Interviewer: What is the target here?

Designer: A protein with a CENP-V/GFA domain, a family named after centromere protein V and a glutathione-dependent formaldehyde-activating enzyme. The sequence may be only one domain of it. The binder is a nanobody of 119 residues, and each chain is numbered straight through from its first residue, not by an antibody scheme.

Interviewer: Then here are the two starting sequences.
Target: MSLDNRPVFAGGCQCGAVRFRIEGALGHASICHCRMCQKAFGAFYAPLVNVGSAELAWTRREPNRFRSSNAALRGFCAECGTPLTYESLDGVSLAIGAFDDPSTIAPTIQFSAEGKLPYVDRLHDLPARTTDEEMVGNPELADIRSLQHPDHDTDAEGSRP
Starting nanobody: EVQLLESGGGLVQPGGSLRLSCAASGRTDKILALAWFRQAPGKERELVSEIFFNRVINYADSVKGRFTISRDNSKNTLYLQMNSLKPEDTAVYYCNAERLGRGDNELYWGQGTLVTVSS

Co-folded model of the target and the binder:
Amino acid sequence: MSLDNRPVFAGGCQCGAVRFRIEGALGHASICHCRMCQKAFGAFYAPLVNVGSAELAWTRREPNRFRSSNAALRGFCAECGTPLTYESLDGVSLAIGAFDDPSTIAPTIQFSAEGKLPYVDRLHDLPARTTDEEMVGNPELADIRSLQHPDHDTDAEGSRP
Amino acid sequence: EVQLLESGGGLVQPGGSLRLSCAASGRTDKILALAWFRQAPGKERELVSEIFFNRVINYADSVKGRFTISRDNSKNTLYLQMNSLKPEDTAVYYCNAERLGRGDNELYWGQGTLVTVSS
Repeated sequence: MSLDNRPVFAGGCQCGAVRFRIEGALGHASICHCRMCQKAFGAFYAPLVNVGSAELAWTRREPNRFRSSNAALRGFCAECGTPLTYESLDGVSLAIGAFDDPSTIAPTIQFSAEGKLPYVDRLHDLPARTTDEEMVGNPELADIRSLQHPDHDTDAEGSRP
Repeated sequence: EVQLLESGGGLVQPGGSLRLSCAASGRTDKILALAWFRQAPGKERELVSEIFFNRVINYADSVKGRFTISRDNSKNTLYLQMNSLKPEDTAVYYCNAERLGRGDNELYWGQGTLVTVSS
């Protein structure tokens, strides 16, 4: 696939200070259960997709990085805290939730399965409510306004729709 | 094993410039970071600047805006462009390579090159 015809993806942090563009086919997507991933994402696990041979460009500010281990750096947005990358000699992986359309990037493998929290396999069994259902008893939820960057590129860094 | 050979040190007046070079040879696969450190007389060795495998660069606060680190992968050479030099920049400058190891990474050092900034 030539550069002009390759798939294109975009995404960034919640506040929009860090954004990226990817041209080319992504590598595999995964879930990692190791403690470092749980801590870095503040979550049960980390959903990541490898950039592979695709071209990654930072279209606004680059993420800040910290040393996560002897082998890896992790990128994050210094303004809003969004975890964004895992970077090693083997390549770069991006947080799936940072993509403008993460629904197209489904994980196909799990790593560090021995670190999986015991309740993760039963999350689908939890009682669930939609926001509309919650508003029956909590009408003030309708007054909340998101401050996130929109799920598409905008004209300039820091712009909000 | 990684061998590192620095060059480019010398005597320079305040406000002047120097460019340091560090040629790397040997086992240069799996290098996580290349760096410049310096040690002034009577002081601890300190990080000046580093460049990682993903081209992320860090600078010590004392040199930001005056020093520029770069590398030429085709020549396995690390550079430090030092501008607007001050007497407090006087030190022996060391090239450092950090190579991925099992658990603990391997650190390699050059022999150092002296930079003297004085009138």

Interviewer: Where on the target does the nanobody sit, and how do we know?

Designer: On a patch of strands and loops. The target's Ala71, Leu73 and Leu89 offer greasy surface, Arg65 and Arg67 bring positive charge, Glu87 brings negative charge, and Asn70 is a polar loop residue. As for how we know, every structure and every outcome we discuss is a model's prediction; nothing has been measured at the bench.

Interviewer: Take G103T, in the third binding loop, CDR3. Gain, loss or no change?

Designer: No change, by the prediction, so Gly103 stays. Its backbone hydrogen-bonds to the target's Asn70, while Thr103 only grazes that residue. The contacts don't explain the flat result, though the binder's Asn105 also holds Asn70 and may cover for the lost bond.

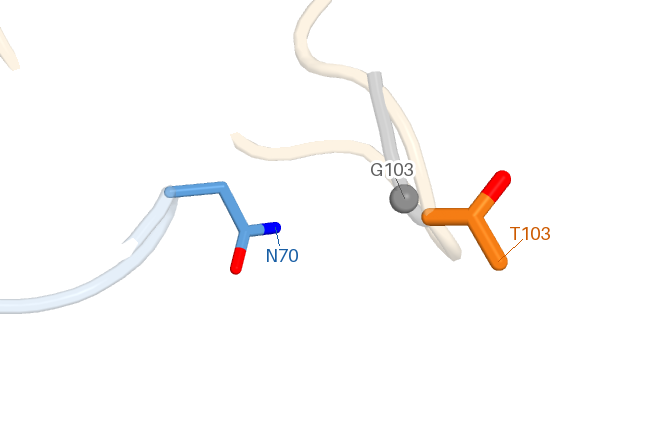
Close-up of G103T beside the target's Asn70, with the old side chain in gray, the new one in orange and the target in blue. These views use one predicted model apiece and draw its polar contacts as dashes; the text counts only contacts that most of the models share.

Interviewer: Next is F52M, in CDR2. Does this mutant retain less affinity for the target than the best design so far?

Designer: No, it is predicted to retain about the same, and Phe52 stays. Phe52 rests against the target's Arg67 and Leu73; Met52 keeps only Leu73. Both side chains are greasy, which may be why the swap costs nothing visible.

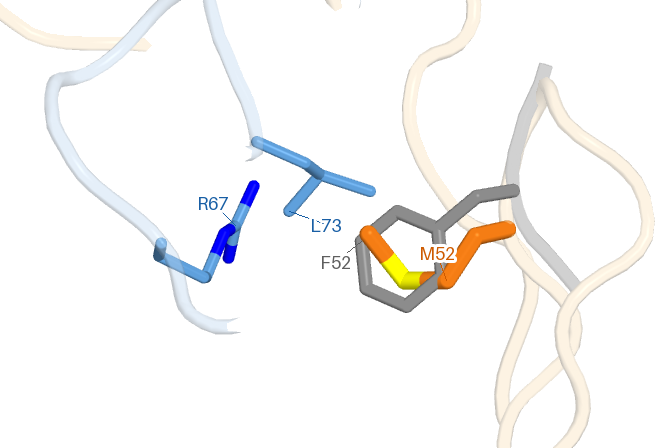
Close-up of F52M with the target's Arg67 and Leu73.

Interviewer: Now three replacements together: I31D in CDR1, with F52Q and F53L in CDR2. What would you expect them to do to the strength of binding, if anything?

Designer: Weaken it badly, according to the model, so none is carried forward. Before, Ile31 lightly meets the target's Leu89, Phe52 covers Arg67 and Leu73, and Phe53 lies over Glu87, Ser88 and Leu89. The mutant has no pose reliable enough to read new contacts from. Putting a charge and a polar amide where greasy side chains sat is a plausible cause, but the three can't be separated.

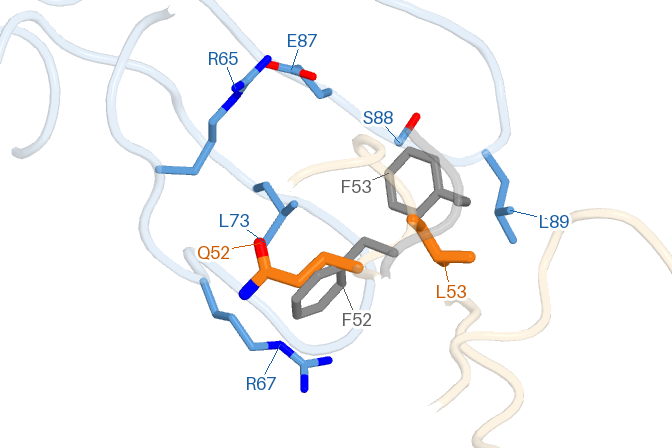
Close-up of F53L and F52Q laid onto the earlier design's pose, with the target's Arg67, Leu73, Glu87 and Leu89 among the residues drawn.

Interviewer: Would I31R, F53G and L100H, made together, give a better binder?

Designer: Probably not; this mutant looks far worse, and the best design so far is unchanged. Phe53 has the contacts I just described, and Leu100, in CDR3, sits against the target's Ala71 and Leu89. The model again gives no dependable placement for the new residues. Glycine has no side chain to cover anything, so lost greasy contact may contribute, though no single replacement can be blamed.

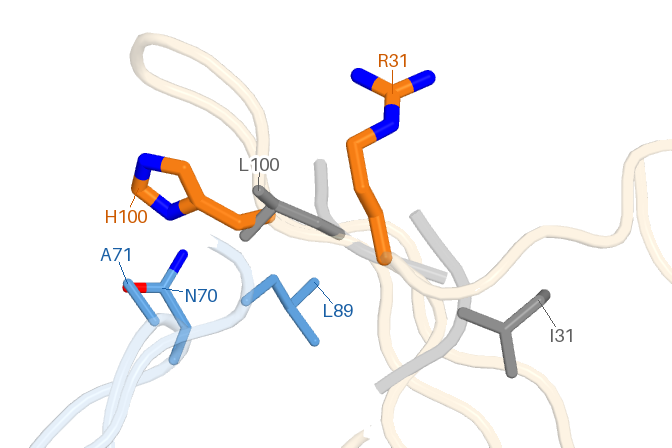
Close-up of L100H and I31R with the target's Asn70, Ala71 and Leu89.

Interviewer: Give me a call on L100I alone: keep, cut, or indifferent?

Designer: Keep; binding is predicted to improve, and Ile100 joins the best design so far. It touches the same Ala71 and Leu89 that Leu100 did. Elsewhere, the binder's Glu50 gains a salt bridge with the target's Arg67, while Leu32 gives up Leu89. Leucine and isoleucine are equally greasy but differ in shape, so the benefit may come from a better fit and that added charge pair.

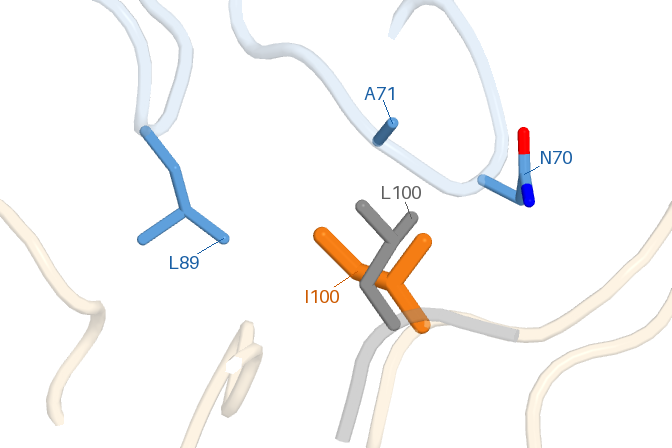
Close-up of L100I with the target's Asn70, Ala71 and Leu89.

Interviewer: On that design, L32D in CDR1. Gain, loss or no change?

Designer: Loss, and a large one in the prediction, so Leu32 stays. Leu32 now lies against the target's Ala71, and no trustworthy pose emerges for Asp32. This is a lone replacement, so the effect belongs to it. A negative charge is probably a poor substitute for a greasy side chain facing alanine.

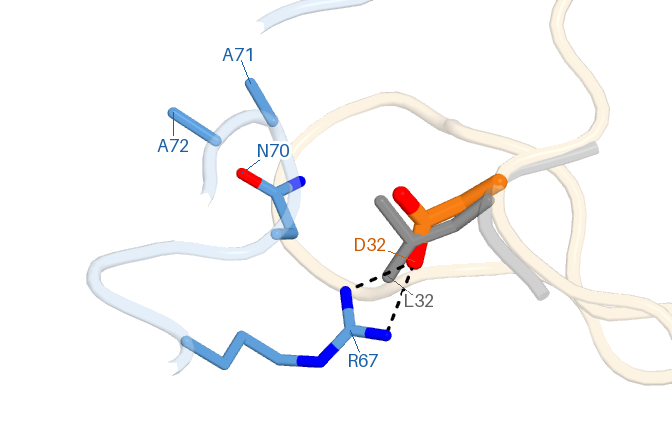
Close-up of L32D with the target's Arg67, Asn70, Ala71 and Ala72.

Interviewer: What about L32W, F53S and G103S together? Does the mutant retain less affinity than the best design so far?

Designer: Yes, far less, as modelled, and all three are dropped. Leu32 has Ala71, Phe53 covers Leu73, Glu87, Ser88 and Leu89 on the target, and Gly103 only brushes Asn70. None of the new contacts can be read with confidence. Serine is small and polar, so a loss of greasy cover at 53 is one possible reason; the bulk of Trp32 is another.

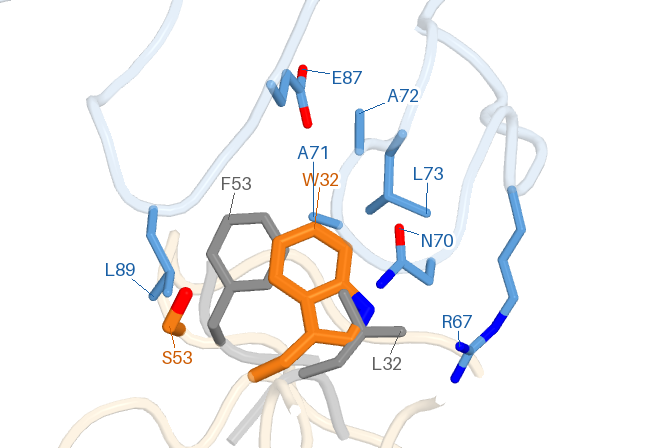
Close-up of L32W and F53S with the target's Ala71, Leu73, Glu87 and Leu89 among the residues drawn.

Interviewer: Then F52L, F53L and R55Y, all in CDR2. What would you expect them to do to the strength of binding?

Designer: Strengthen it, by the prediction, and all three are carried forward. Leu52 keeps Leu73 but releases Arg67, and Leu53 holds everything Phe53 held. Arg55 has no steady partner on the target, whereas Tyr55 hydrogen-bonds to Glu87, taking over from Asn54, which loses its own bond there. Val56 also gains Leu73. The new tyrosine bond may help, but the gain belongs to the trio.

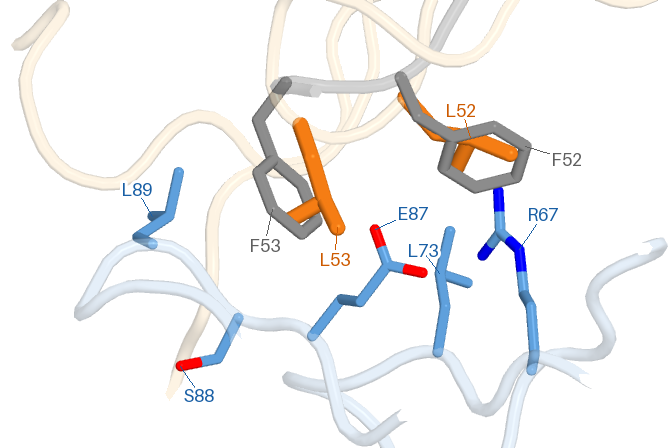
Close-up of F53L and F52L with the target's Arg67, Leu73, Glu87, Ser88 and Leu89.

Interviewer: Would L53F, G103D and L107E, together, make the binder better?

Designer: Probably not; it looks far worse, and the best design so far stands. Leu53 spans Leu73 to Leu89, Gly103's backbone bonds to Asn70, and Leu107 has no steady contact with the target. The mutant's own contacts can't be trusted. Phenylalanine at 53 served earlier designs, so the two added negative charges are the likelier suspects, though that is unproven.

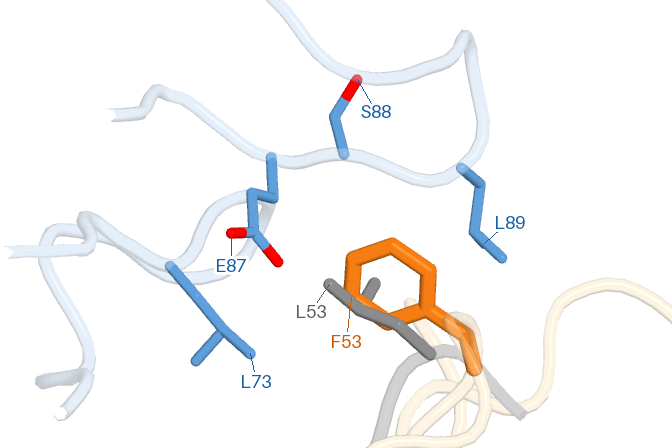
Close-up of L53F with the target's Leu73, Glu87, Ser88 and Leu89.

Interviewer: L53V, Y55D and I100L: keep, cut, or indifferent?

Designer: Cut; binding is predicted to worsen greatly. Here the pose is readable. Val53 and Leu100 keep their predecessors' contacts, and Lys30 and Leu32 even gain Leu89, while Asn54 bonds to the backbone of the target's Ser88. What disappears is Tyr55's hydrogen bond to Glu87. Asp55 would carry the same charge as Glu87, which could make it unwelcome, but the three replacements came together.

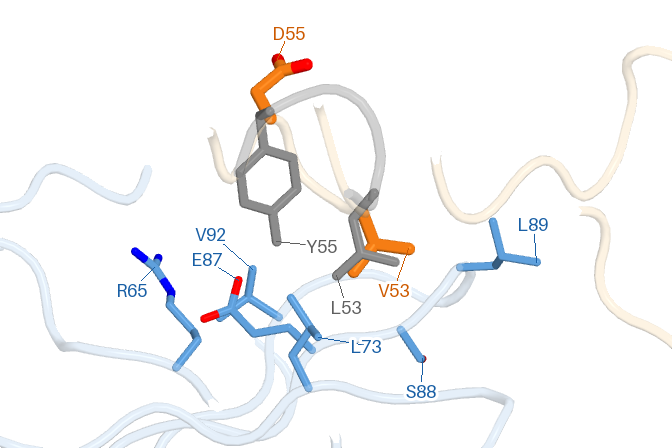
Close-up of L53V and Y55D with the target's Leu73, Glu87, Ser88 and Leu89 among the residues drawn.

Interviewer: Next, L32I and A33G in CDR1, with N54G in CDR2. Gain, loss or no change?

Designer: Gain, as predicted, and all three enter the best design so far. Leu32 only skims Arg67, Asn70 and Ala71, while Ile32 settles against Ala71. Ala33 gives up a faint touch on Arg67 as glycine, and position 54 has no steady contact either way. Glu50 loses its salt bridge with Arg67, so that bridge isn't essential to the gain. Ile32's firmer contact may help, but the credit is shared.

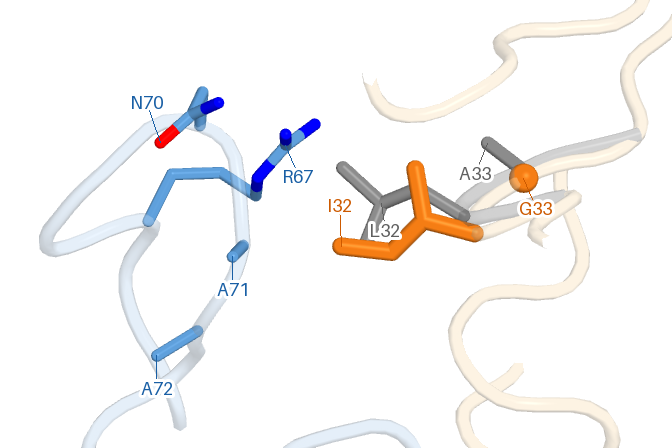
Close-up of L32I and A33G with the target's Arg67, Asn70, Ala71 and Ala72.

Interviewer: L52F, E98D and I100Y together. Does this mutant retain less affinity than the best design so far?

Designer: Yes, much less in the model, so nothing is carried forward. Phe52 adds Arg67 to Leu73, and Asp98 keeps Glu98's salt bridge with Arg67. Tyr100, however, holds Ala71 and loses Leu89. A bulkier, more polar ring may fit that greasy spot poorly, though the trio doesn't isolate it.

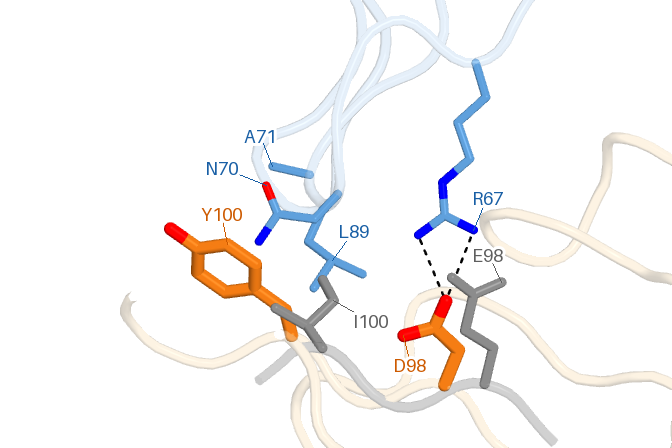
Close-up of I100Y and E98D with the target's Arg67, Asn70, Ala71 and Leu89.

Interviewer: And L52Q, G103V and N105S? What would you expect them to do to binding?

Designer: Weaken it severely, by the prediction; all three are left out. Leu52 meets Leu73, Gly103's backbone bonds to Asn70, and Asn105's side chain bonds to both the backbone and the side chain of Asn70. No reliable pose replaces these. Fewer polar ties to Asn70 could be part of it, as could a polar Gln52 against leucine.

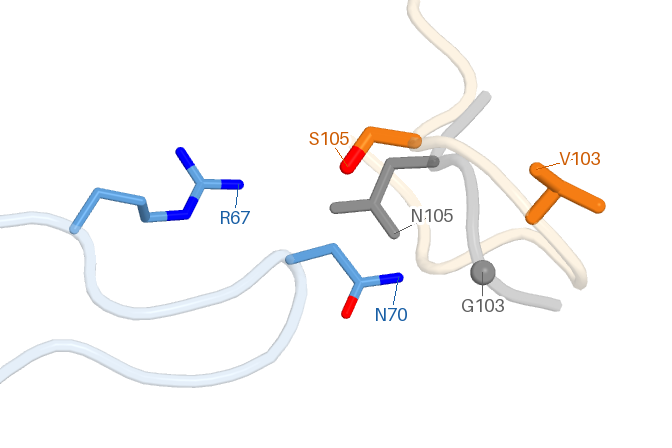
Close-up of N105S and G103V with the target's Arg67 and Asn70.

Interviewer: Would Y55F, V56R and I100K make the binder better?

Designer: Probably not; it looks far worse, and the best design so far holds. Tyr55 bonds to Glu87, Val56 touches Arg65 and Leu73, and Ile100 covers Ala71 and Leu89. The new arrangement is too uncertain to read. Phe55 lacks the hydroxyl, Arg56 would bring positive charge towards Arg65, and Lys100 would put charge on a greasy patch; any of these might hurt.

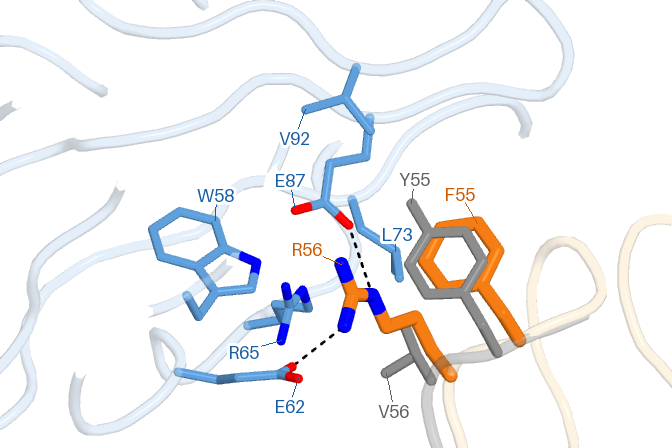
Close-up of V56R and Y55F with the target's Arg65, Leu73 and Glu87 among the residues drawn.

Interviewer: E98D by itself: keep, cut, or indifferent?

Designer: Cut; binding is predicted to worsen, plainly but not drastically. Asp98 still forms the salt bridge with Arg67, yet Gly103's backbone bond to Asn70 is lost. Aspartate is one carbon shorter, so reaching Arg67 may disturb the rest of the loop.

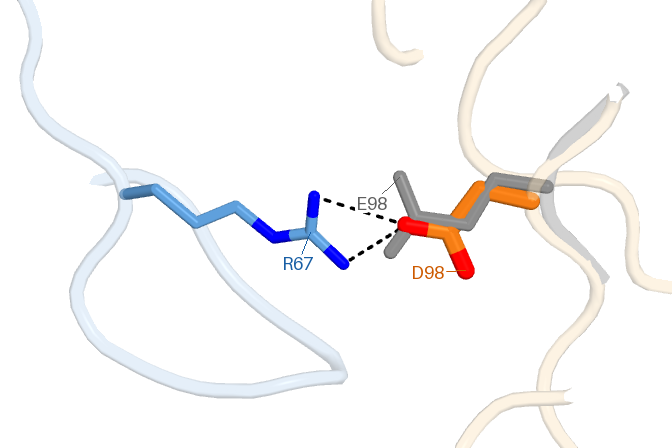
Close-up of E98D with the target's Arg67.

Interviewer: Last, N105S by itself. Gain, loss or no change?

Designer: Loss, a plain one in the model, so Asn105 stays. It has two kinds of hydrogen bond to Asn70, to its backbone and its side chain, and Ser105 is left with only a slight touch. Serine is shorter and has no amide, which probably explains it.

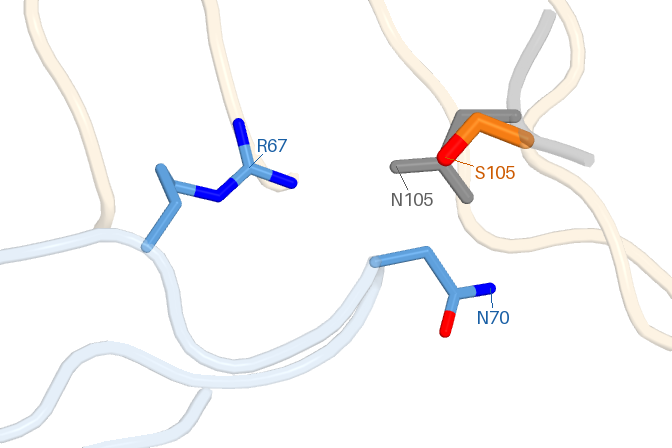
Close-up of N105S with the target's Arg67 and Asn70.

Interviewer: So where does that leave the best design?

Designer: With L32I, A33G, F52L, F53L, N54G, R55Y and L100I. It is predicted to be far better than the starting nanobody, though the model is only moderately confident in its interface.
Final nanobody: EVQLLESGGGLVQPGGSLRLSCAASGRTDKIIGLAWFRQAPGKERELVSEILLGYVINYADSVKGRFTISRDNSKNTLYLQMNSLKPEDTAVYYCNAERIGRGDNELYWGQGTLVTVSS

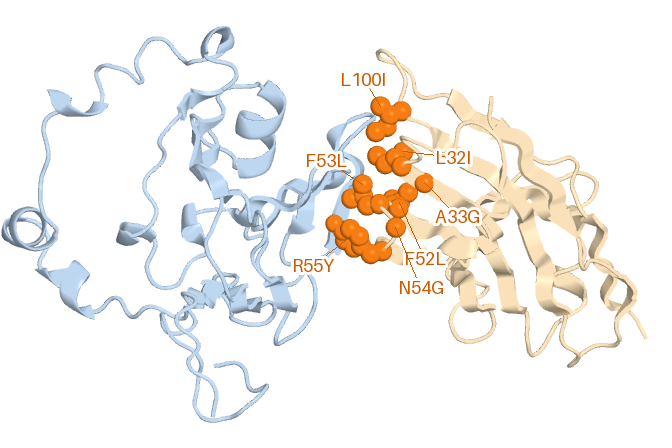
The whole final complex, with the target in pale blue, the binder in pale orange and the side chains that differ from the start as orange spheres.

Interviewer: What does this target want from a binder?

Designer: The predictions favor greasy, mid-sized side chains over its Ala71, Leu73 and Leu89. At 32, leucine or isoleucine serves, and aspartate alone is very costly. At 52, phenylalanine and methionine rank level in the starting design, and leucine sits in the final one. At 53, both phenylalanine and leucine appear in good designs. At 100, isoleucine beats leucine in the one direct comparison, while histidine, tyrosine and lysine appear only in failed groups.

Interviewer: And the polar positions?

Designer: Keep Glu98 for Arg67 and Asn105 for Asn70; their closest stand-ins, aspartate and serine, each lose ground alone. Tyr55 looks useful for its bond to Glu87, and Val56 for touching Arg65 and Leu73, but neither is tested alone. Gly103 tolerates threonine in the starting design; aspartate, serine and valine there appear only in failed groups. Above all, avoid placing charge on the greasy patch, or beside a like charge on the target. The first has direct support at 32; elsewhere both remain inferences from replacements made together.